# Editing a nanobody against a bacterial GYD domain-containing protein

An aspartate sits near the end of a helix, just before two glycines turn the chain into a strand. It is a useful landmark on our target, a bacterial GYD domain-containing protein.

Target sequence: MSVFFMFGKYTSRSVREISPEHTRKILEIVGDIGGKVKEMYAVMGAYDLVLVVEFPNLAQALQASVSISRELDISFSTMPALPIEEFDRLVGKS

Starting nanobody: EVQLVESGGGVVQPGRSLRLSCAASGFTLSKKAMHWVRQAPGKGLEWIGNIYAVGNTEYNPSLKSLVTISRDDSTNTLYLQMNSLRAEDTAIYYCAKQTGSGIDADIFEYLDYWGKGTLVTVSS

Computed backbone of the complex, before any changes:
């Protein structure tokens, strides 16, 4: 399982349709693809949503991003992530 | 109607291998994450592993070297291969279908359909 951060932005159309149903549907789509949502936040600024999700690989993370975008009209910027302790171990020899 | 029927259990000698089957009906098995779970006598449920819709697998780290999950999409059947069986592997083995997800949720909360289980007894 690999960690991904999914940064979501509502469109002008989808922001008009925001409801608790969006949260339920996002969780359903991710779970059906085999993802595990660790954390989910409504956020302020450049994005409207942040999800911390585990997927087996990149293909499933991409599948989830596309499926949510198509169903809910939410644009995602999705990035793989490494726990900071693991990152420090890889590069901390300076 | 969603149904899951496990088979292939029985009495097996220590050190042997066994393959369990799970026949699925009422849904397309390859479109859902599917899980194997076991329960030893007097113990709680132990997650064995899963196969994702795209075919990748994940295993309980304590069992990873001993088990393999696969499926046959043409027969809508899930498999669990178990190797080097020991007495501690004696348990009822269940297949289960995942539906949905929650935030930092226990996976067992999202297993909506379970088979009746198949008993594996490892005994000399």
């Amino acid at each position: 399982m690999s960690v991904f951060f999914m940064f979501g932005k509502y469109t002008s159309r989808s922001v008009r349709e925001i409801s608790p149903e969006h949260t339920r549907k996002i969780l359903e789509i991710v779970g059906d693809i085999g993802g595990k949502v660790k954390e989910m936040y409504a956020v302020m600024g450049a994005y409207d949503l942040v999800l911390v999700v585990e997927f087996p690989n990149l293909a499933q993370a991409l599948q989830a991003s596309v499926s949510i975008s198509r169903e809910l009209d939410i644009s995602f910027s999705t990035m793989p992530a490494l726990p900071i302790e693991e990152f420090d171990r890889l590069v901390g020899k300076s | 109607e969603v149904q899951l029927v496990e088979s292939g259990g029985g009495v097996v000698q220590p050190g042997r291998s066994l393959r369990l089957s799970c026949a699925a009906s009422g849904f397309t098995l390859s479109k859902k994450a599917m899980h194997w779970v076991r329960q030893a006598p007097g113990k709680g449920l132990e997650w064995i592993g899963n196969i994702y819709a795209v075919g990748n697998t994940e295993y309980n780290p304590s069992l990873k070297s001993l088990v393999t999950i696969s499926r046959d999409d043409s027969t809508n059947t899930l498999y669990l291969q178990m190797n080097s069986l020991r007495a501690e592997d004696t348990a009822i083995y269940y297949c289960a279908k995942q539906t949905g997800s929650g935030i930092d949720a226990d996976i067992f909360e999202y297993l909506d359909y379970w088979g009746k289980g198949t008993l594996v007894t490892v005994s000399s």

Every structure and effect described here is computed, and none is measured. Residues are numbered sequentially along each chain, not by an antibody scheme. Each design is made from the best one so far, called the template, and all edits are to the binder. The starting nanobody cannot be placed reliably on the target.

## Design 1: V54Y+N56D+E58I+D104Y

The V54Y+N56D+E58I+D104Y variant's predicted engagement with the target fades. CDR2 and CDR3 each gain an aromatic ring, while two acids are removed and one is added. Neither version has a dependable pose, so contacts cannot explain the decline.

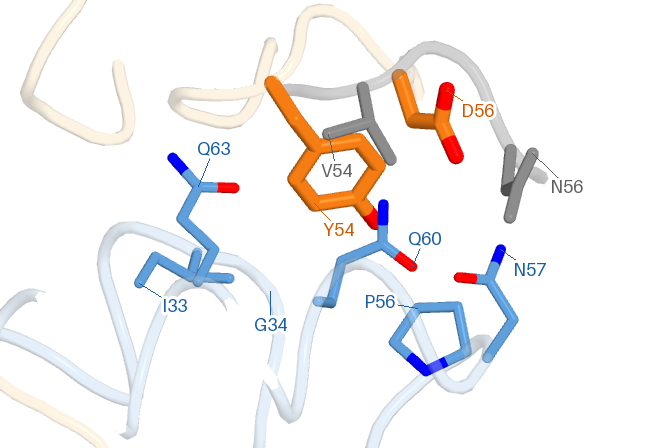
V54Y and N56D (old side chains gray, new ones orange) with target residues in blue, including Pro56, Asn57 and Gln60. In every panel, a dashed line is a polar contact in that particular model; some don't hold up in repeat predictions, and the text doesn't count them.

## Design 2: A33Q+Y52Q+Q98L

Put simply, A33Q+Y52Q+Q98L is predicted to make this binder stick less tightly. Polar glutamines replace a small CDR1 residue and a CDR2 ring, and CDR3 gains a hydrophobic leucine. The binding geometry remains unresolved.

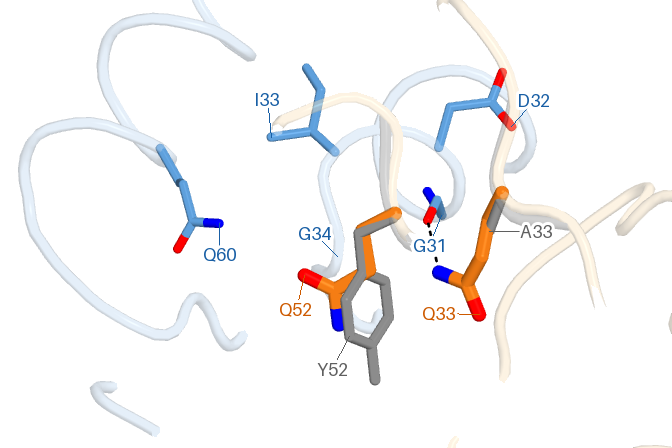
Y52Q and A33Q with target Asp32, Ile33 and Gly34, the old binder laid onto the new pose.

## Design 3: Q98S+I103N+D104K

With Q98S+I103N+D104K, binding drops, per the model. CDR3 loses a hydrophobic side chain and has one charge reversed, but without a reliable pose we cannot tie either change to a target residue.

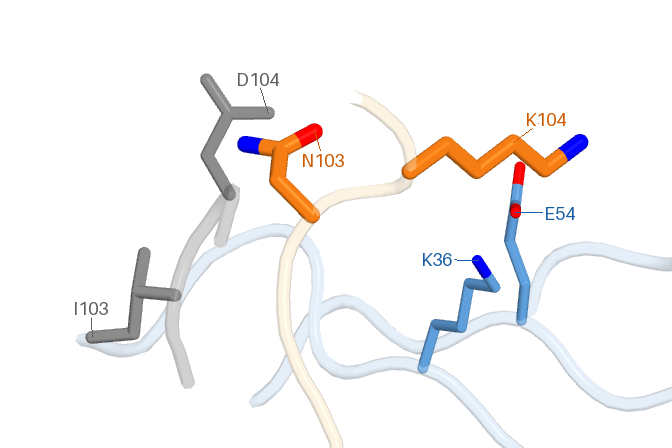
I103N and D104K with target Lys36 and Glu54, the old binder laid onto the new pose.

## Design 4: T28I+T99Q+D104H+A105S

For T28I+T99Q+D104H+A105S, the model expects binding to fall. Again there are no trustworthy contacts to read. Binder Asp104 has so far been replaced only alongside other residues, so its own importance is unknown. The starting nanobody remains the template.

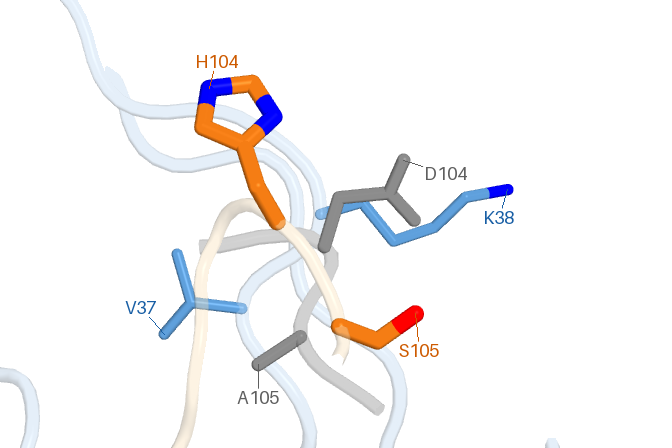
D104H and A105S with target Val37 and Lys38.

## Design 5: N56D

N56D renders the nanobody a stronger predicted binder, and a definite pose emerges. In CDR2, binder Asp56 rests against target Pro56 and hydrogen-bonds to target Asn57. Aspartate is about the size of asparagine but is a stronger hydrogen-bond acceptor, which may help settle the loop.

The same edit is part of the unsuccessful Design 1, showing how companions can mask a useful change. N56D is carried forward.

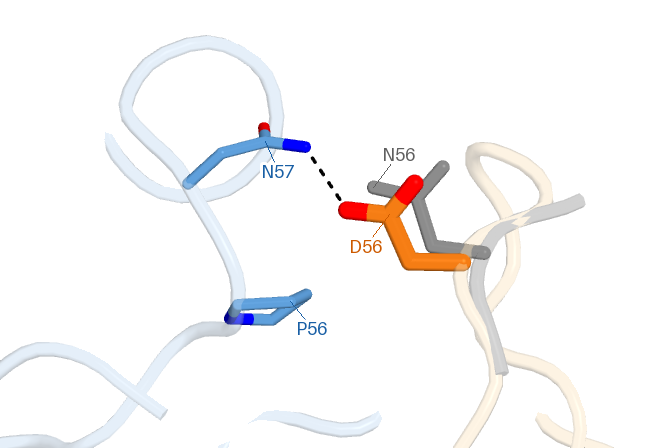
N56D with target Pro56 and Asn57.

## Design 6: Y52T+G100R+S101N

The Y52T+G100R+S101N variant's modelled engagement fades sharply, and its placement becomes uncertain. In the template, binder Tyr52 lies against target Met1, Gly34, Pro56 and Gln60, while the backbones of binder Gly100 and Ser101 hydrogen-bond to target Asp32 and Leu27, respectively. Threonine probably cannot cover the ring's footprint, and larger CDR3 side chains may obstruct the close backbone approach.

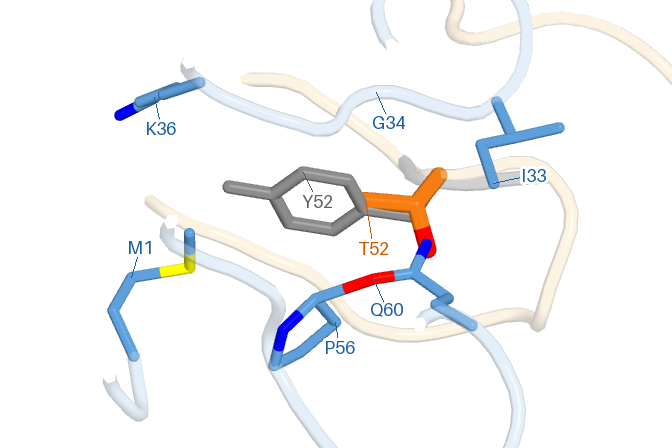
Y52T with target Met1, Gly34, Pro56 and Gln60, the variant laid onto the template's pose.

## Design 7: S30R+Y52V+D56N+A105S

Put simply, S30R+Y52V+D56N+A105S loosens the predicted grip, leaving no clear pose. Binder Ser30 and Ala105 have no lasting target contacts in the template. Suspicion therefore falls on removing the Tyr52 ring and undoing N56D, although neither is tested alone here.

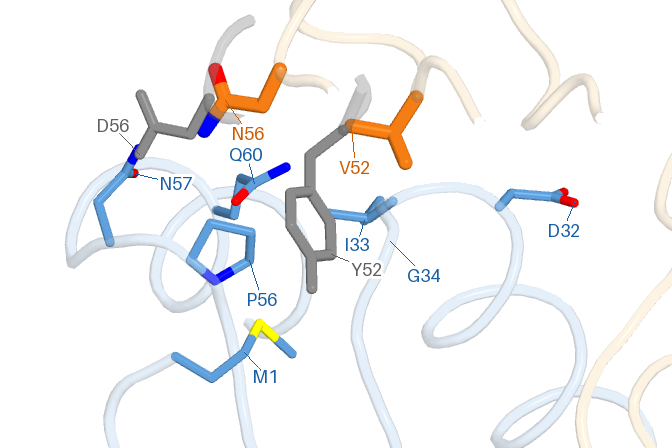
Y52V and D56N with target Gly34, Pro56, Asn57 and Gln60.

## Design 8: G102D

With G102D, computed binding drops and the pose is no longer dependable. Binder Gly102, in CDR3, only grazes target Leu27 and Val37. These hydrophobic side chains offer a carboxylate no partner, and the loop may also miss glycine's flexibility.

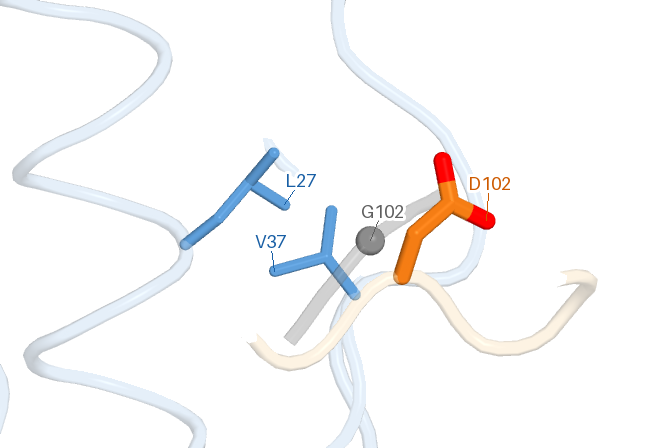
G102D with target Leu27 and Val37.

## Design 9: V54L

For V54L, the model expects binding to rise. In CDR2, binder Val54 meets only target Gln60, whereas Leu54 also reaches target Ala59 and Gln63. The longer side chain plausibly covers more of this helix. Elsewhere, binder Ser101 gains a hydrogen bond to the backbone of target Leu27. The template now carries V54L+N56D.

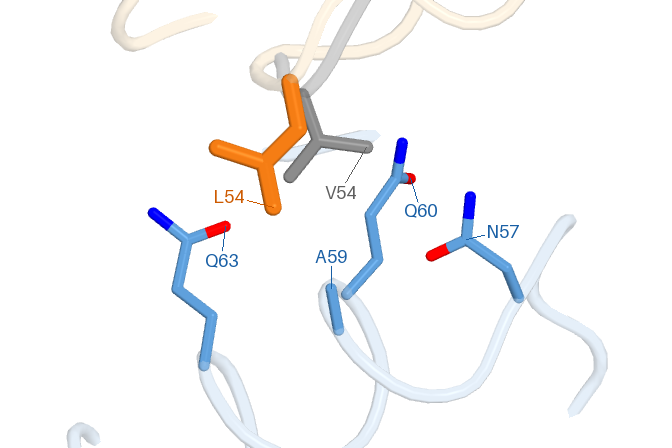
V54L with target Ala59, Gln60 and Gln63.

## Design 10: T99N+S101V+G102V+D104E

The T99N+S101V+G102V+D104E variant's engagement is expected to weaken greatly, with no settled pose. In the template, binder Ser101 hydrogen-bonds to target Leu27, and binder Asp104 pairs backbones with target Val37 and forms a salt bridge with target Lys38. Valine lacks serine's hydroxyl, and two branched residues in a row may distort CDR3. Glutamate keeps the charge at 104 but could misplace it.

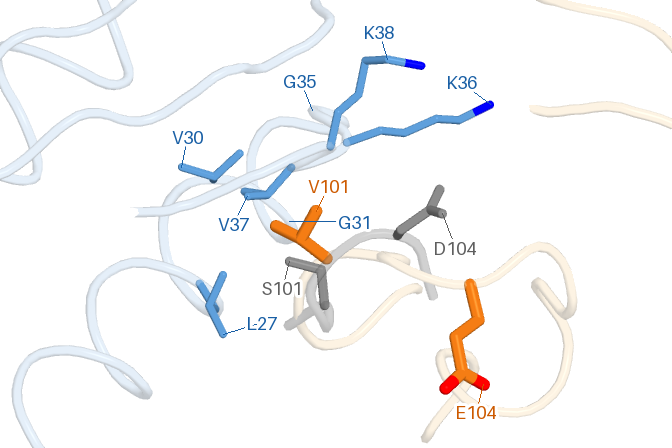
S101V and D104E with target Leu27, Val37 and Lys38.

## Design 11: G102R

G102R renders the binder less potent in the prediction. Despite its length, arginine only brushes target Leu27 and Val37, as glycine does. Binder Gln98 gains contacts with target Gly34 and Gly35, and binder Ile103 with target Val37.

CDR2, however, loses the backbone bond from Ala53 to target Ile33, the packing of Asp56 on target Pro56, and the salt bridge from Glu58 to target Lys36. One loop's losses seem to outweigh the other's gains.

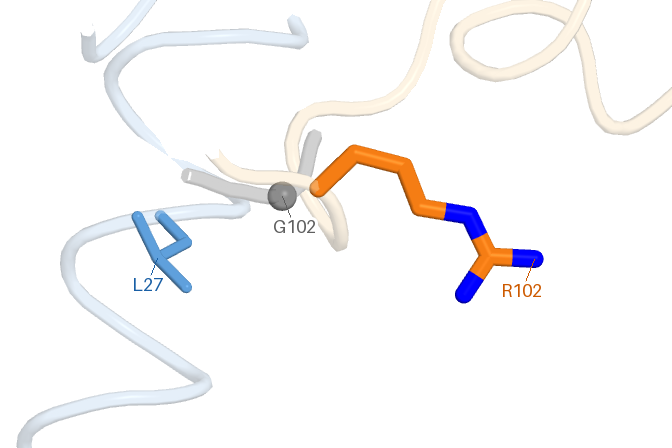
G102R with target Leu27.

## Design 12: Y52N+E58D+I103V

Put simply, Y52N+E58D+I103V makes the modelled binder stick less tightly, in a shifted pose. Binder Asn52 hydrogen-bonds to the backbone of target Ile33 but gives up tyrosine's reach to target Met1, Pro56 and Gln60. The shorter binder Asp58 loses the salt bridge to target Lys36. Binder position 103 moves from target Leu27, Glu39 and Met40 to Lys36, Val37 and Lys38. The new contacts apparently do not repay the lost ones.

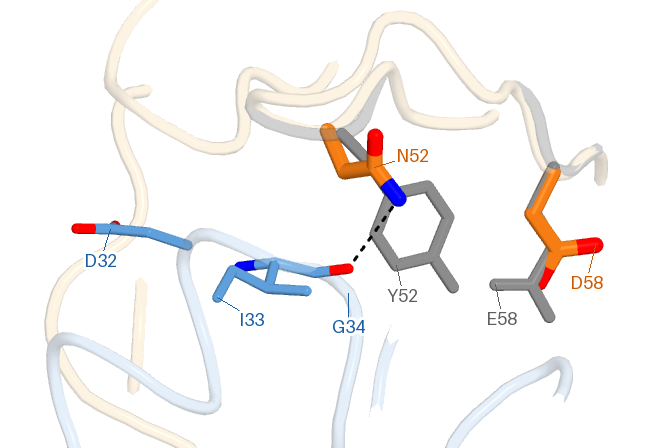
Y52N and E58D with target Asp32, Ile33 and Gly34, the old binder laid onto the new pose.

## Design 13: Y52A+L54I+I103N

With Y52A+L54I+I103N, binding drops steeply, per the model, and no reliable pose remains. Three of the binder's packing residues change together. Alanine removes the ring over target Gly34, isoleucine changes the shape presented to target Gln60 and Gln63, and asparagine puts a polar group where isoleucine meets target Leu27 and Met40. Any of these could contribute.

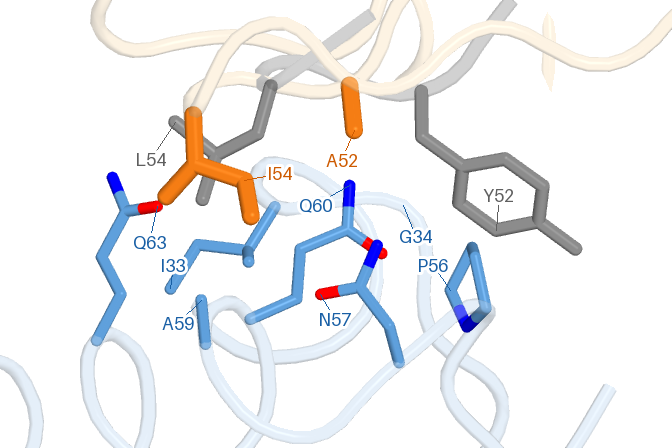
Y52A and L54I with target Gly34, Pro56, Gln60 and Gln63.

## Design 14: A53R+G102R+I103E+D112G

For A53R+G102R+I103E+D112G, the model expects binding to rise greatly, and the pose shifts. Where binder Ala53 contacts only target Ile33, Arg53 also forms a salt bridge and a backbone bond with target Asp32, our landmark, and hydrogen-bonds to target Ser67. Binder Glu103 trades isoleucine's packing for a backbone bond to target Val37 and a salt bridge with target Lys38, although it sits near the like charge of target Glu54.

Binder Arg102 leans on target Leu27, and position 112 stays out of steady contact. Binder Lys32 and Lys97 both gain salt bridges to target Glu28, while binder Tyr52 leaves target Met1 and Pro56.

Better charge pairing is a plausible explanation, but no single edit can take the credit, and G102R alone is unfavorable in Design 11. All four edits enter the template.

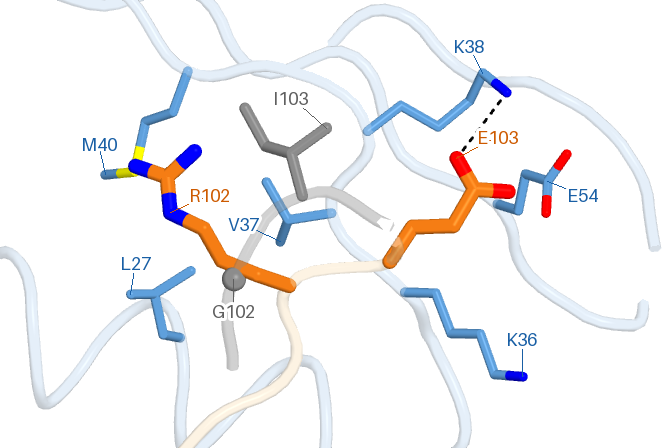
I103E and G102R with target Leu27, Val37, Lys38 and Glu54, the old binder laid onto the new pose.

## Design 15: L29I+D56E+Y110L

L29I+D56E+Y110L renders the binder more potent, as computed. Since the shift, binder Asp56 has no steady partner, and the longer Glu56 just reaches target Gln60. Binder positions 29 and 110 make no lasting contact before or after, so the contacts do little to explain this gain. All three edits are carried forward.

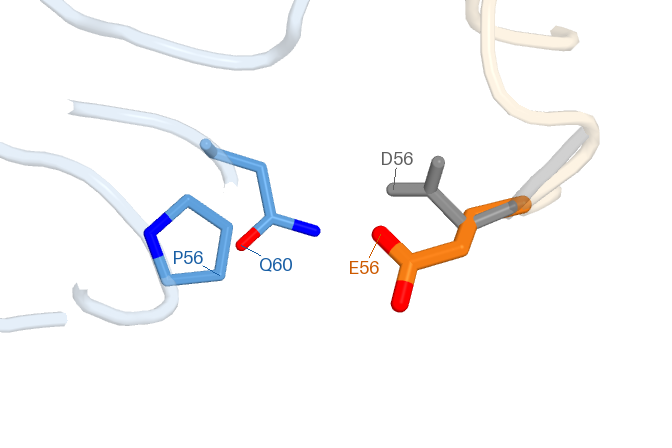
D56E with target Pro56 and Gln60.

## Design 16: R53L+L54W+E56D+S101A

The R53L+L54W+E56D+S101A variant's predicted engagement falls away sharply, along with any definite pose. Leucine cannot reproduce the hydrogen bond from binder Arg53 to target Ser67, and alanine lacks the hydroxyl that binder Ser101 offers the backbone of target Leu27. Tryptophan may also be too bulky beside target Gln60 and Gln63.

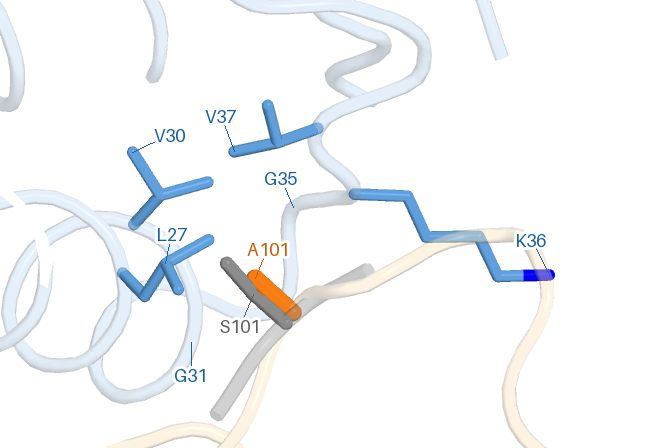
S101A with target Leu27, Val30 and Val37.

## Design 17: Y52G+R53K+E56D+S101V

Put simply, Y52G+R53K+E56D+S101V is expected to make the binder stick far less tightly, and it cannot be placed reliably. The ring on target Gly34 and the hydroxyl directed at target Leu27 both disappear. Lysine keeps arginine's charge but may not reproduce its bond to target Ser67.

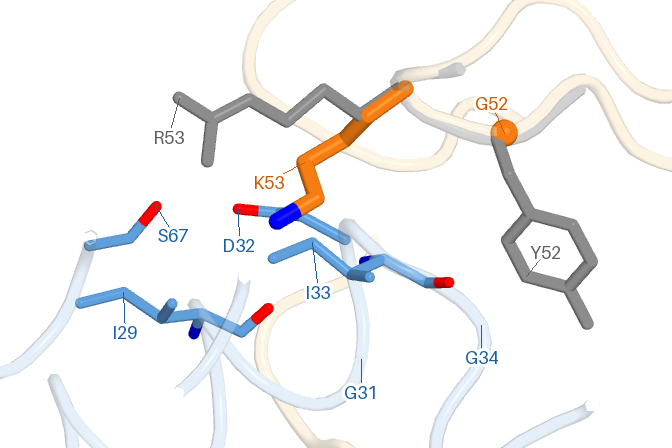
R53K and Y52G with target Asp32, Gly34 and Ser67, the variant laid onto the template's pose.

## Design 18: R102Y

With R102Y, binding holds about steady, per the model. Binder Arg102 now only skims target Leu27, Val37, Lys38 and Met40, whereas tyrosine settles against the first two. Closer packing brings no clear benefit, and the template keeps arginine.

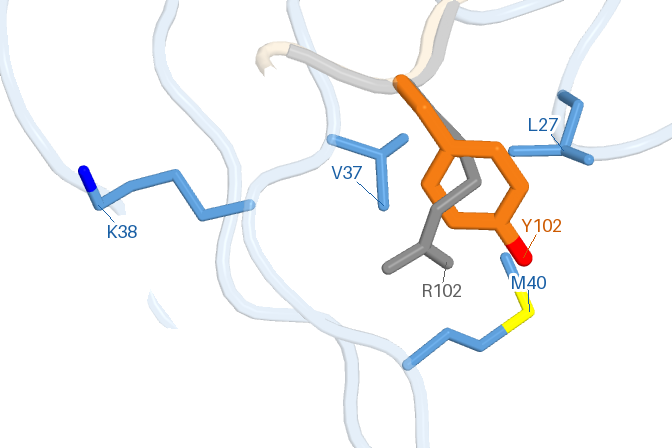
R102Y with target Leu27, Val37, Lys38 and Met40.

## The overall best design

Design 15 is the best, with a confidently modelled interface and far stronger predicted binding than the start. It carries L29I+A53R+V54L+N56E+G102R+I103E+Y110L+D112G.

Final sequence: EVQLVESGGGVVQPGRSLRLSCAASGFTISKKAMHWVRQAPGKGLEWIGNIYRLGETEYNPSLKSLVTISRDDSTNTLYLQMNSLRAEDTAIYYCAKQTGSREDADIFELLGYWGKGTLVTVSS

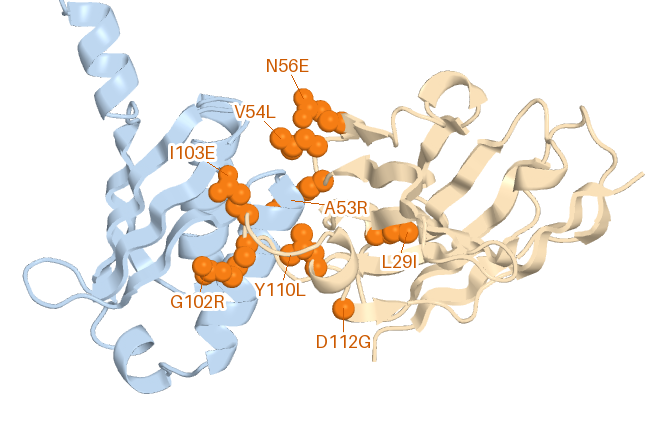
The whole final complex, target pale blue and binder pale orange, with side chains that differ from the start as orange spheres.

## What this target wants

The predictions favor positive side chains facing the target's acidic helix. Binder Lys32 pairs with target Glu28 and Asp32, and binder Lys97 with target Glu28. Binder Ala33 and Arg53 hold target Asp32 through packing and backbone bonds, with the arginine also reaching target Ser67.

Along the neighboring strand, they favor a small hydroxyl-bearing residue at binder 101 and an acid at 103. Both pair backbones with target Val37, while their side chains meet the target's Leu27 backbone and Lys38, respectively. CDR2 supplies packing, with Tyr52 over target Gly34 and Leu54 against target Gln60 and Gln63.

The predictions argue against replacing binder Tyr52 or Ser101: every design that does so fares worse, though always with other edits present. Binder position 102 depends on context. A charge of either sign is disfavored there as a lone edit in the earlier pose, whereas arginine and tyrosine serve about equally in the final one.